Interviewer: A tyrosine sits on a helix of our target, large ribosomal subunit protein eL8, among hydrophobic and acidic side chains.

The target sequence is MEKSYVKFETPEDVSQKALDLVESSYRTGKVKKGTNEVIKSIERGESKLVVIAEDVNPPEVVYYLPSLCEDKKVPYVYVKKKADLGSKVGIASAASVSIVDYGKNEELYKSIVSALEQIKK

The starting minibinder is GPSREERIRRLEEEKFRTIRRIVRTLEELAEVEDEEEERRLERMLRRLKRRLMRVEAMIDELQ

Co-folded model of the target and the binder:
Amino acid sequence: MEKSYVKFETPEDVSQKALDLVESSYRTGKVKKGTNEVIKSIERGESKLVVIAEDVNPPEVVYYLPSLCEDKKVPYVYVKKKADLGSKVGIASAASVSIVDYGKNEELYKSIVSALEQIKK
Amino acid sequence: GPSREERIRRLEEEKFRTIRRIVRTLEELAEVEDEEEERRLERMLRRLKRRLMRVEAMIDELQ
Repeated sequence: MEKSYVKFETPEDVSQKALDLVESSYRTGKVKKGTNEVIKSIERGESKLVVIAEDVNPPEVVYYLPSLCEDKKVPYVYVKKKADLGSKVGIASAASVSIVDYGKNEELYKSIVSALEQIKK
Repeated sequence: GPSREERIRRLEEEKFRTIRRIVRTLEELAEVEDEEEERRLERMLRRLKRRLMRVEAMIDELQ
């Protein structure tokens, strides 16, 4: 592992908003969980936001997600722990989640995307 | 011949396919118990990673 898949530092408040959006999208919208399903959603142009845990082992499971998101212009964001991400979608842990439909949560979604635009140069 | 944009699009499709196969191979490796099958999956993973590197280099050349 010569290079980390964590391409930028995500402020804690942005990570928490991402977890909140994942949880609400799981309840009232549509999410994909599991790295293969996340990749398919990116390829098909269905993904609105990809959330990646920073503690994935082995990291190769998610290593390629930033590159794929950039290819398809999908915003992506990090959360510290796969256990936290998994708890929002009803499983013990999740390496990544793709939000396909954020439902009624457009303002939260836009807040996250806006913060990400300020972080990326 | 095909446009630069069409060639890039075809290579990106190949990149996605190759990465999905890599992830699948990693998932199979996490569950494998047989040493002969483990070695087969490791060889497959190495071939896929080389293919990905070649595809990425071709995309960079067209950019």

What evidence do we have?

Designer: Every structure and binding outcome here is a prediction, with no experimental measurement behind it.

Interviewer: Each step changes the incumbent, the best binder so far. Its Lys49, on helix 2, forms a salt bridge with target Glu60. Is Lys49→Tyr a poorer binder?

Designer: Yes, it is predicted to be far poorer. The tyrosine only grazes target Glu60 and Tyr64, and losing the charge pair probably matters.

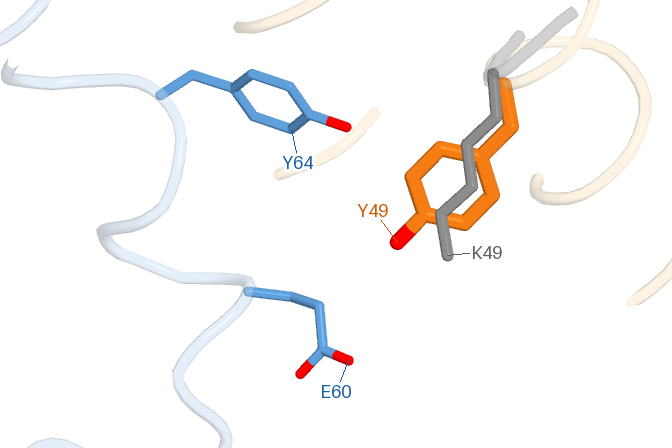
Lys49→Tyr, with the old side chain gray, the new one orange, and target Glu60 and Tyr64 blue. Only one of the repeated predictions is pictured each time, with dashes for its possible hydrogen bonds; the text goes by what most predictions agree on, which may be fewer bonds.

Interviewer: Binder Phe16, on helix 1, nestles among target Ile39, Ile42, Glu43, Leu68 and Lys72. Which way does binding move with Phe16→Trp?

Designer: Downward, in the model. Tryptophan keeps those neighbours and binder Arg20 gains a backbone hydrogen bond to target Asn36, but binder Lys15 loses target Ser67 and Leu68. The larger ring may shift the helix.

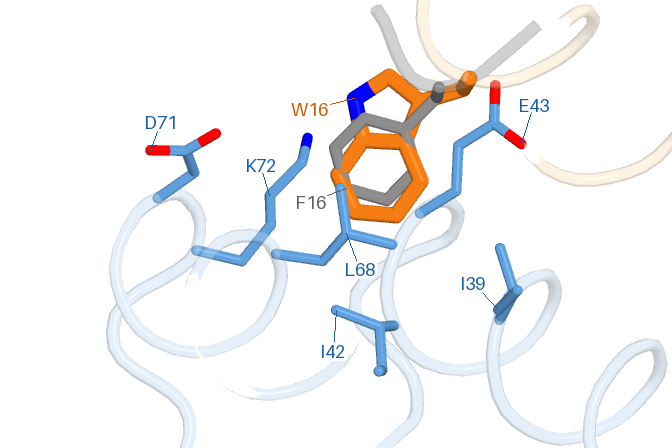
Phe16→Trp among target Ile39, Ile42, Glu43, Leu68, Asp71 and Lys72.

Interviewer: Binder Leu26, on helix 1, rests against target Glu60. Is Leu26→Thr a better binder?

Designer: Yes, it is predicted to be better, and becomes the incumbent. Threonine touches both Glu60 and the target's loop residue Pro58. A smaller, more polar group may suit this acidic edge.

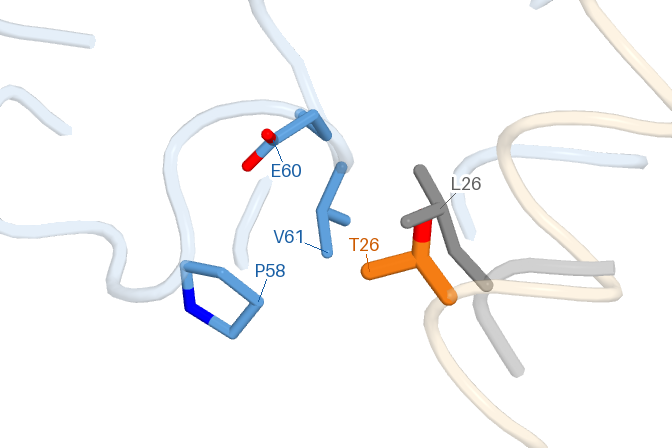
Leu26→Thr beside target Pro58, Glu60 and Val61.

Interviewer: Binder Arg21, on helix 1, and Glu56 and Glu61, on helix 2, make no lasting target contact. How would Arg21→Ala + Glu56→Met + Glu61→Ala change the interaction?

Designer: It is expected to weaken. The replacements make no lasting contact either, so contacts don't explain the loss, and no single change can be blamed.

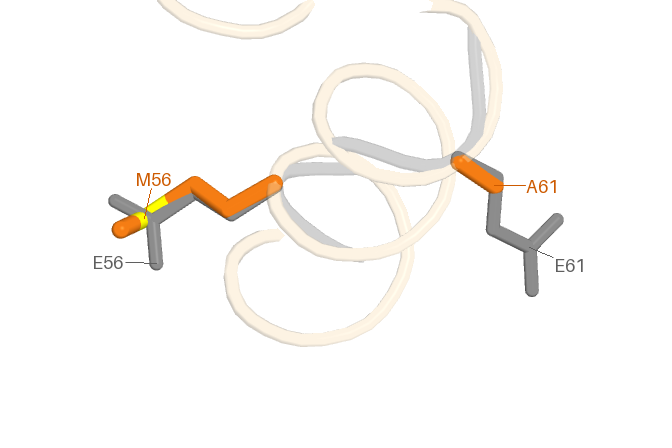
Glu56→Met + Glu61→Ala, with no target residue near enough to draw.

Interviewer: On helix 1, Arg20 pairs with target Glu43 and touches Ile39 and Lys40. Binder Ile22 meets target Tyr64, and binder Val23 meets target Thr35 and Val61. Does binding drop with Arg20→Val + Ile22→His + Val23→Ser?

Designer: Yes, predicted binding drops steeply, and the binder cannot be placed reliably. Giving up a salt bridge and two hydrophobic side chains together may be too much.

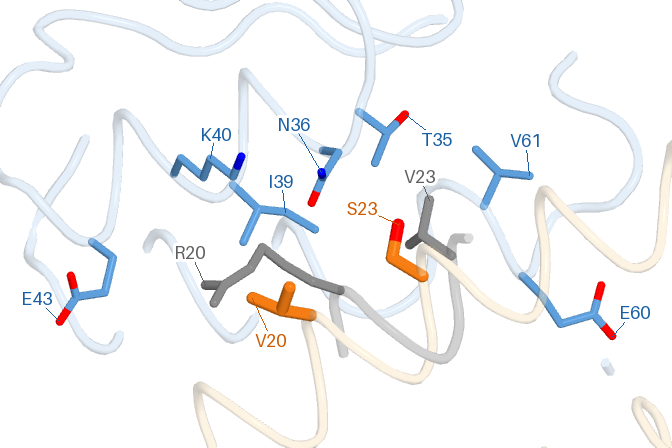
Arg20→Val + Val23→Ser near target Thr35, Ile39, Lys40, Glu43 and Val61.

Interviewer: Back to binder Lys49 and its bridge to target Glu60. Is Lys49→His poorer than the incumbent?

Designer: Yes, it is modelled as poorer. Histidine lies against target Tyr64 and hydrogen-bonds to it, but is mostly neutral, so it probably cannot replace the charge pair.

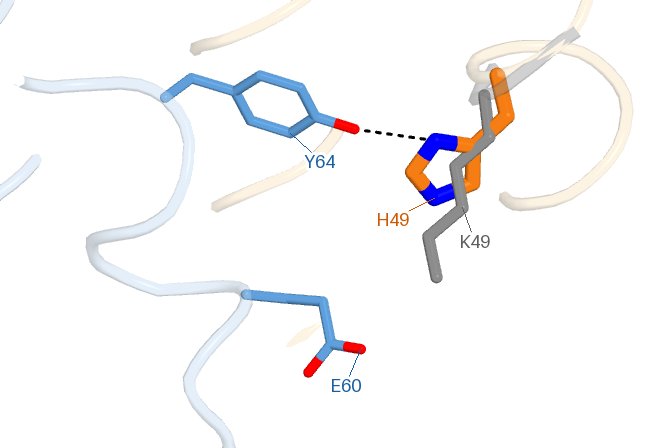
Lys49→His with target Glu60 and Tyr64.

Interviewer: Binder Lys15, on helix 1, has a hydrogen bond to target Ser67, contact with Leu68 and a salt bridge with Asp71. Where does Lys15→His take binding?

Designer: Sharply downward, by prediction. Histidine merely brushes Leu68 and Asp71, apparently lacking lysine's reach and charge.

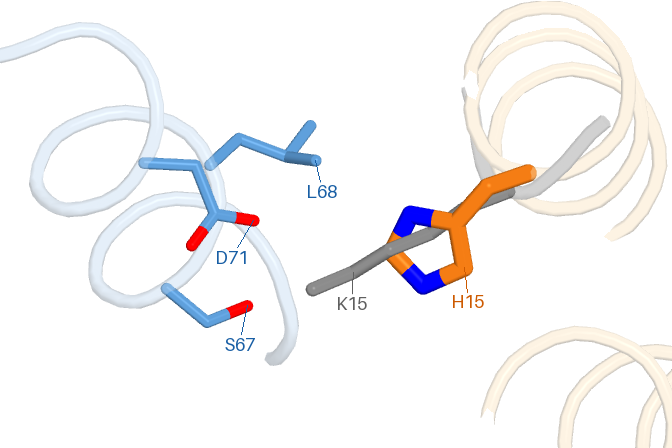
Lys15→His with target Ser67, Leu68 and Asp71.

Interviewer: Binder Thr26 sits against target Pro58 and Glu60. Is Thr26→Lys a better binder?

Designer: No, it is computed to be much poorer, with no dependable bound arrangement. Despite the nearby acid, the spot may be too tight for a long side chain.

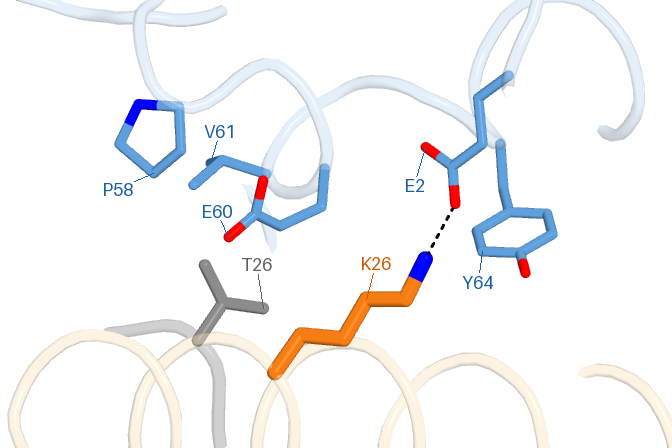
Thr26→Lys near target Glu2, Pro58, Glu60, Val61 and Tyr64.

Interviewer: Binder Leu52, on helix 2, leans on target Tyr64. How would Leu52→Val affect the interaction?

Designer: It would strengthen it, the prediction says, so the change is carried forward. Valine still meets Tyr64. It may fit the ring more comfortably, though the contacts show no clear cause.

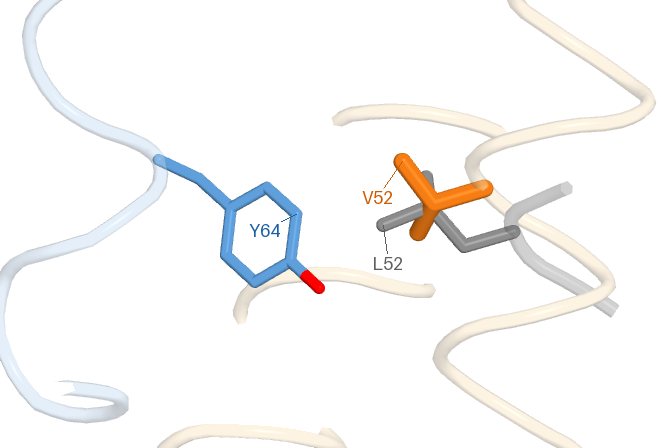
Leu52→Val against target Tyr64.

Interviewer: Binder Leu29, on helix 1, has no regular target partner. Does binding drop with Leu29→Ile?

Designer: No, modelled binding holds steady, and the incumbent stays. Isoleucine finds no partner either, which probably explains the indifference.

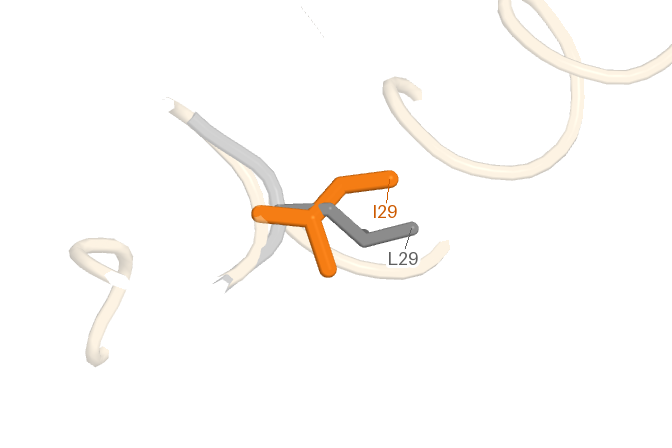
Leu29→Ile, with no target residue close enough to show.

Interviewer: Binder Ile22 touches target Tyr64. Is Ile22→Val a poorer binder?

Designer: No, it is predicted to be equivalent, and isn't kept. Valine only skims target Glu60 and Tyr64, suggesting that close packing here is dispensable.

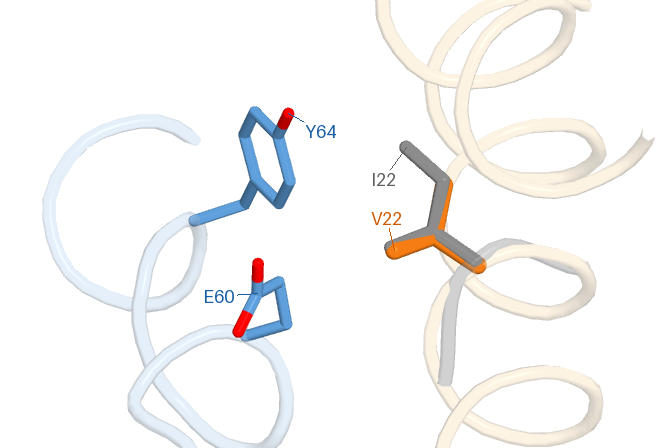
Ile22→Val with target Glu60 and Tyr64.

Interviewer: From that same contact with target Tyr64, which way does Ile22→Leu move binding?

Designer: Nowhere; the prediction stays flat, and isoleucine remains. Leucine presses on target Glu60 and Tyr64, so the position seems to accept several aliphatic shapes.

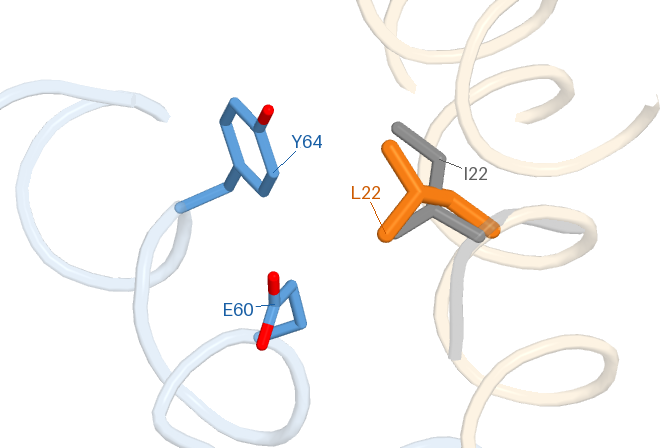
Ile22→Leu with target Glu60 and Tyr64.

Interviewer: Binder Arg20 lies along target Ile39 and bridges to Glu43. Is Arg20→Leu better than the incumbent?

Designer: No, they are on par in the model, so arginine stays. Leucine contacts target Asn36 and Ile39, perhaps offsetting the lost bridge.

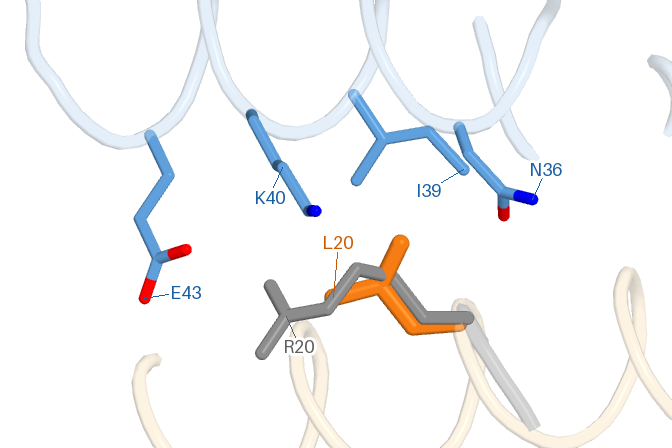
Arg20→Leu near target Asn36, Ile39, Lys40 and Glu43.

Interviewer: Binder Lys49 both rests on target Glu60 and pairs with its charge. What would Lys49→Leu do to the interaction?

Designer: It is expected to weaken greatly. Leucine meets target Tyr64, while binder Ile22 loses that ring. Again, contact with the tyrosine seems no substitute for the salt bridge.

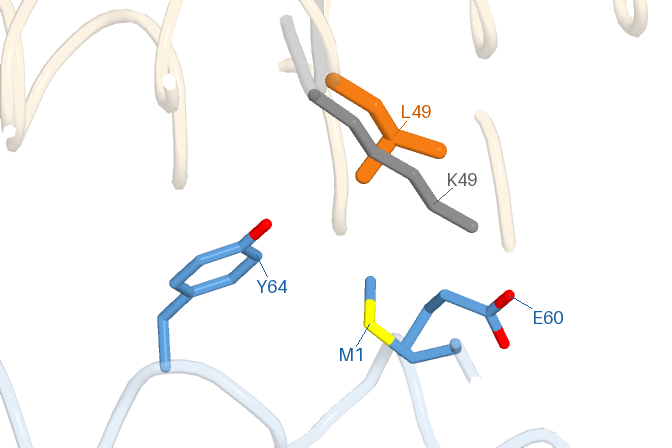
Lys49→Leu with target Met1, Glu60 and Tyr64.

Interviewer: Binder Phe16 still occupies its pocket between target Ile39 and Leu68. With Thr26 and Val52 now in the binder, does Phe16→Trp lower binding?

Designer: Yes, computed binding drops. The pocket contacts persist, but binder Lys15 again loses target Ser67 and Leu68, and binder Val52 loses target Tyr64. The extra bulk probably disturbs the surrounding fit.

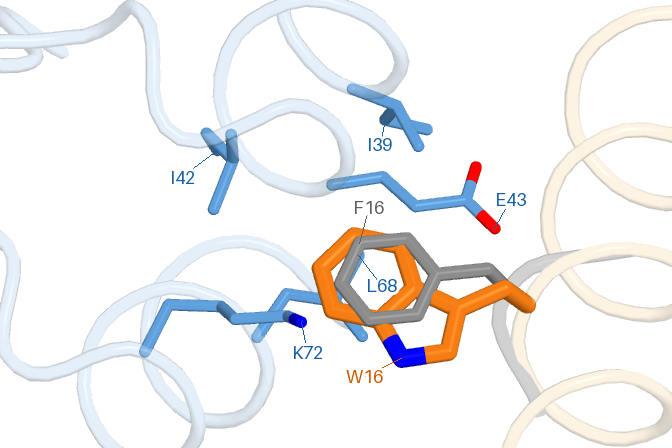
Phe16→Trp among target Ile39, Ile42, Glu43, Leu68 and Lys72.

Interviewer: Binder Ile19, on helix 1, contacts target Tyr64 and Leu68. Is Ile19→Thr a poorer binder?

Designer: Yes, by prediction. Threonine keeps both partners, but its hydroxyl is probably costly to bury on this hydrophobic patch.

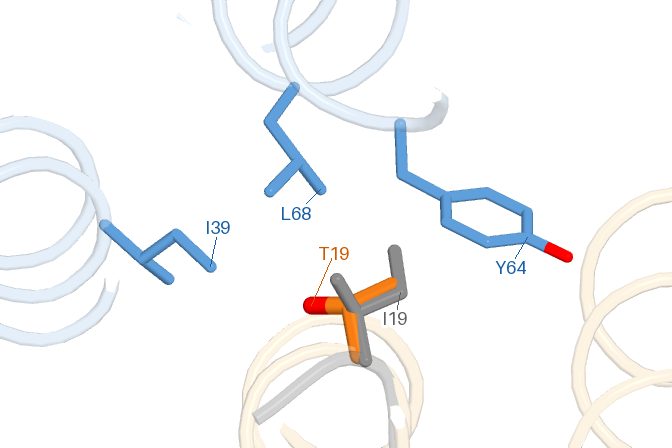
Ile19→Thr with target Ile39, Tyr64 and Leu68.

Interviewer: In the binder, Phe16 fills its pocket, Lys49 pairs with target Glu60, and Val52 meets target Tyr64. Which direction does binding take with Phe16→Trp + Lys49→Met + Val52→Leu?

Designer: Far downward, in the model. Tryptophan and leucine keep their positions' partners, but methionine loses the bridge and hardly reaches Tyr64. Binder Lys15 loses target Ser67 and Leu68, although binder Thr26 gains target Val61. Added bulk and lost charge plausibly both contribute, but this step cannot separate them.

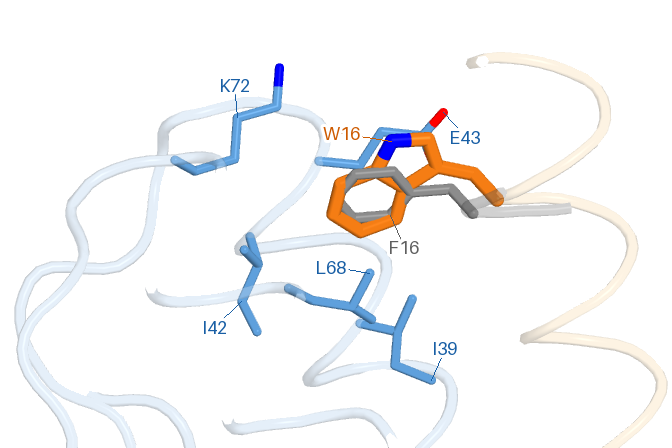
Phe16→Trp from the combined step, with target Ile39, Ile42, Glu43, Leu68 and Lys72.

Interviewer: On binder helix 1, Glu12 sits near the target's similarly charged Asp71, Ile19 touches target Tyr64 and Leu68, and Ala30 has no stable partner. Is Glu12→Ile + Ile19→Val + Ala30→Met a better binder?

Designer: Yes, it is predicted to be better, and becomes the incumbent. Isoleucine rests on Asp71, valine keeps both contacts, and methionine reaches target Pro58. Relieved repulsion and added packing may both help, but no change is tested alone.

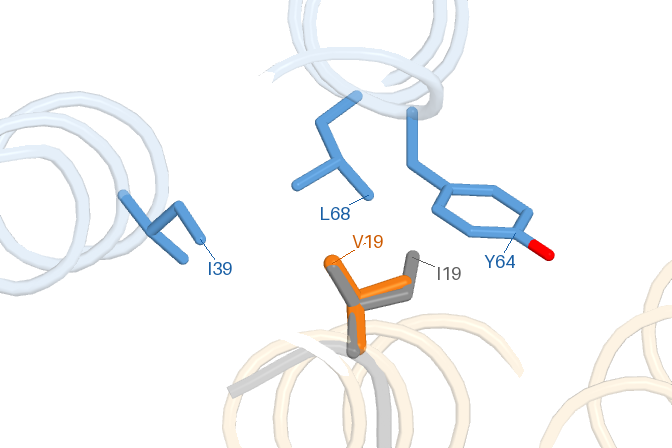
Ile19→Val with target Ile39, Tyr64 and Leu68.

Interviewer: Binder Ile22 still touches target Tyr64. How would Ile22→Glu change the interaction?

Designer: It would weaken it greatly, according to the model. Glutamate forms a salt bridge with target Lys40 instead of touching Tyr64. A negative charge may be unwelcome near target Glu60, favoring a different placement.

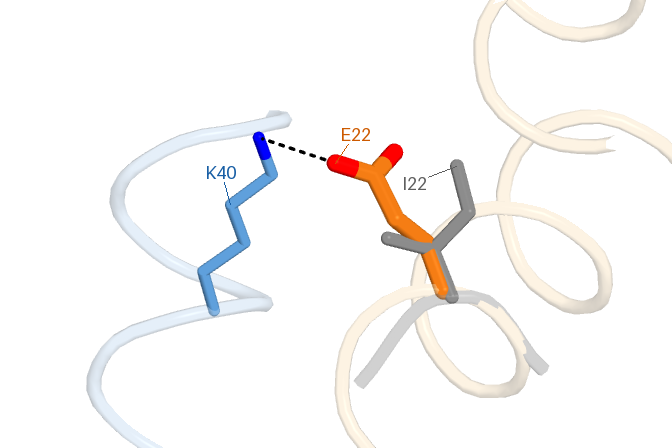
Ile22→Glu with target Lys40, the old binder overlaid on the new pose.

Interviewer: Which design comes out best?

Designer: The one carrying Glu12→Ile + Ile19→Val + Leu26→Thr + Ala30→Met + Leu52→Val. It is predicted to bind far better than the start, with a confidently modelled interface.

Its sequence is GPSREERIRRLIEEKFRTVRRIVRTTEELMEVEDEEEERRLERMLRRLKRRVMRVEAMIDELQ

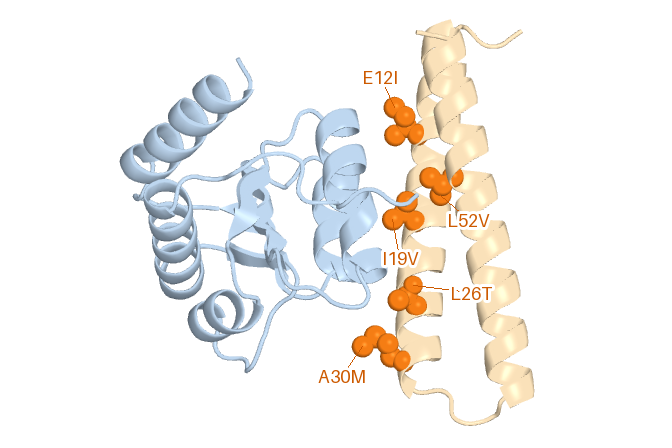
The final complex, with the target pale blue, the binder pale orange, and side chains that differ from the start as orange spheres.

Interviewer: So what does this target want from a binder?

Designer: The predictions favor a hydrophobic centre flanked by two lysines, binder Lys15 for target Asp71 and Ser67, and binder Lys49 for target Glu60. In that centre, binder Phe16 fills the pocket by target Ile39 and Leu68, while compact aliphatic residues at binder positions 19 and 52 meet target Tyr64.

Elsewhere on the binder, they favor threonine at 26 and accept isoleucine, valine or leucine at 22, and arginine or leucine at 20. Hydrophobic residues at 12 and 30 are supported only together with Val19. Binder Val23 touches target Thr35, and binder Glu56 hydrogen-bonds to target Ser67 in the final model, though neither is changed alone.

They argue against replacing either lysine, enlarging position 16 to tryptophan, or placing a polar group at 19, an acid at 22 or lysine at 26.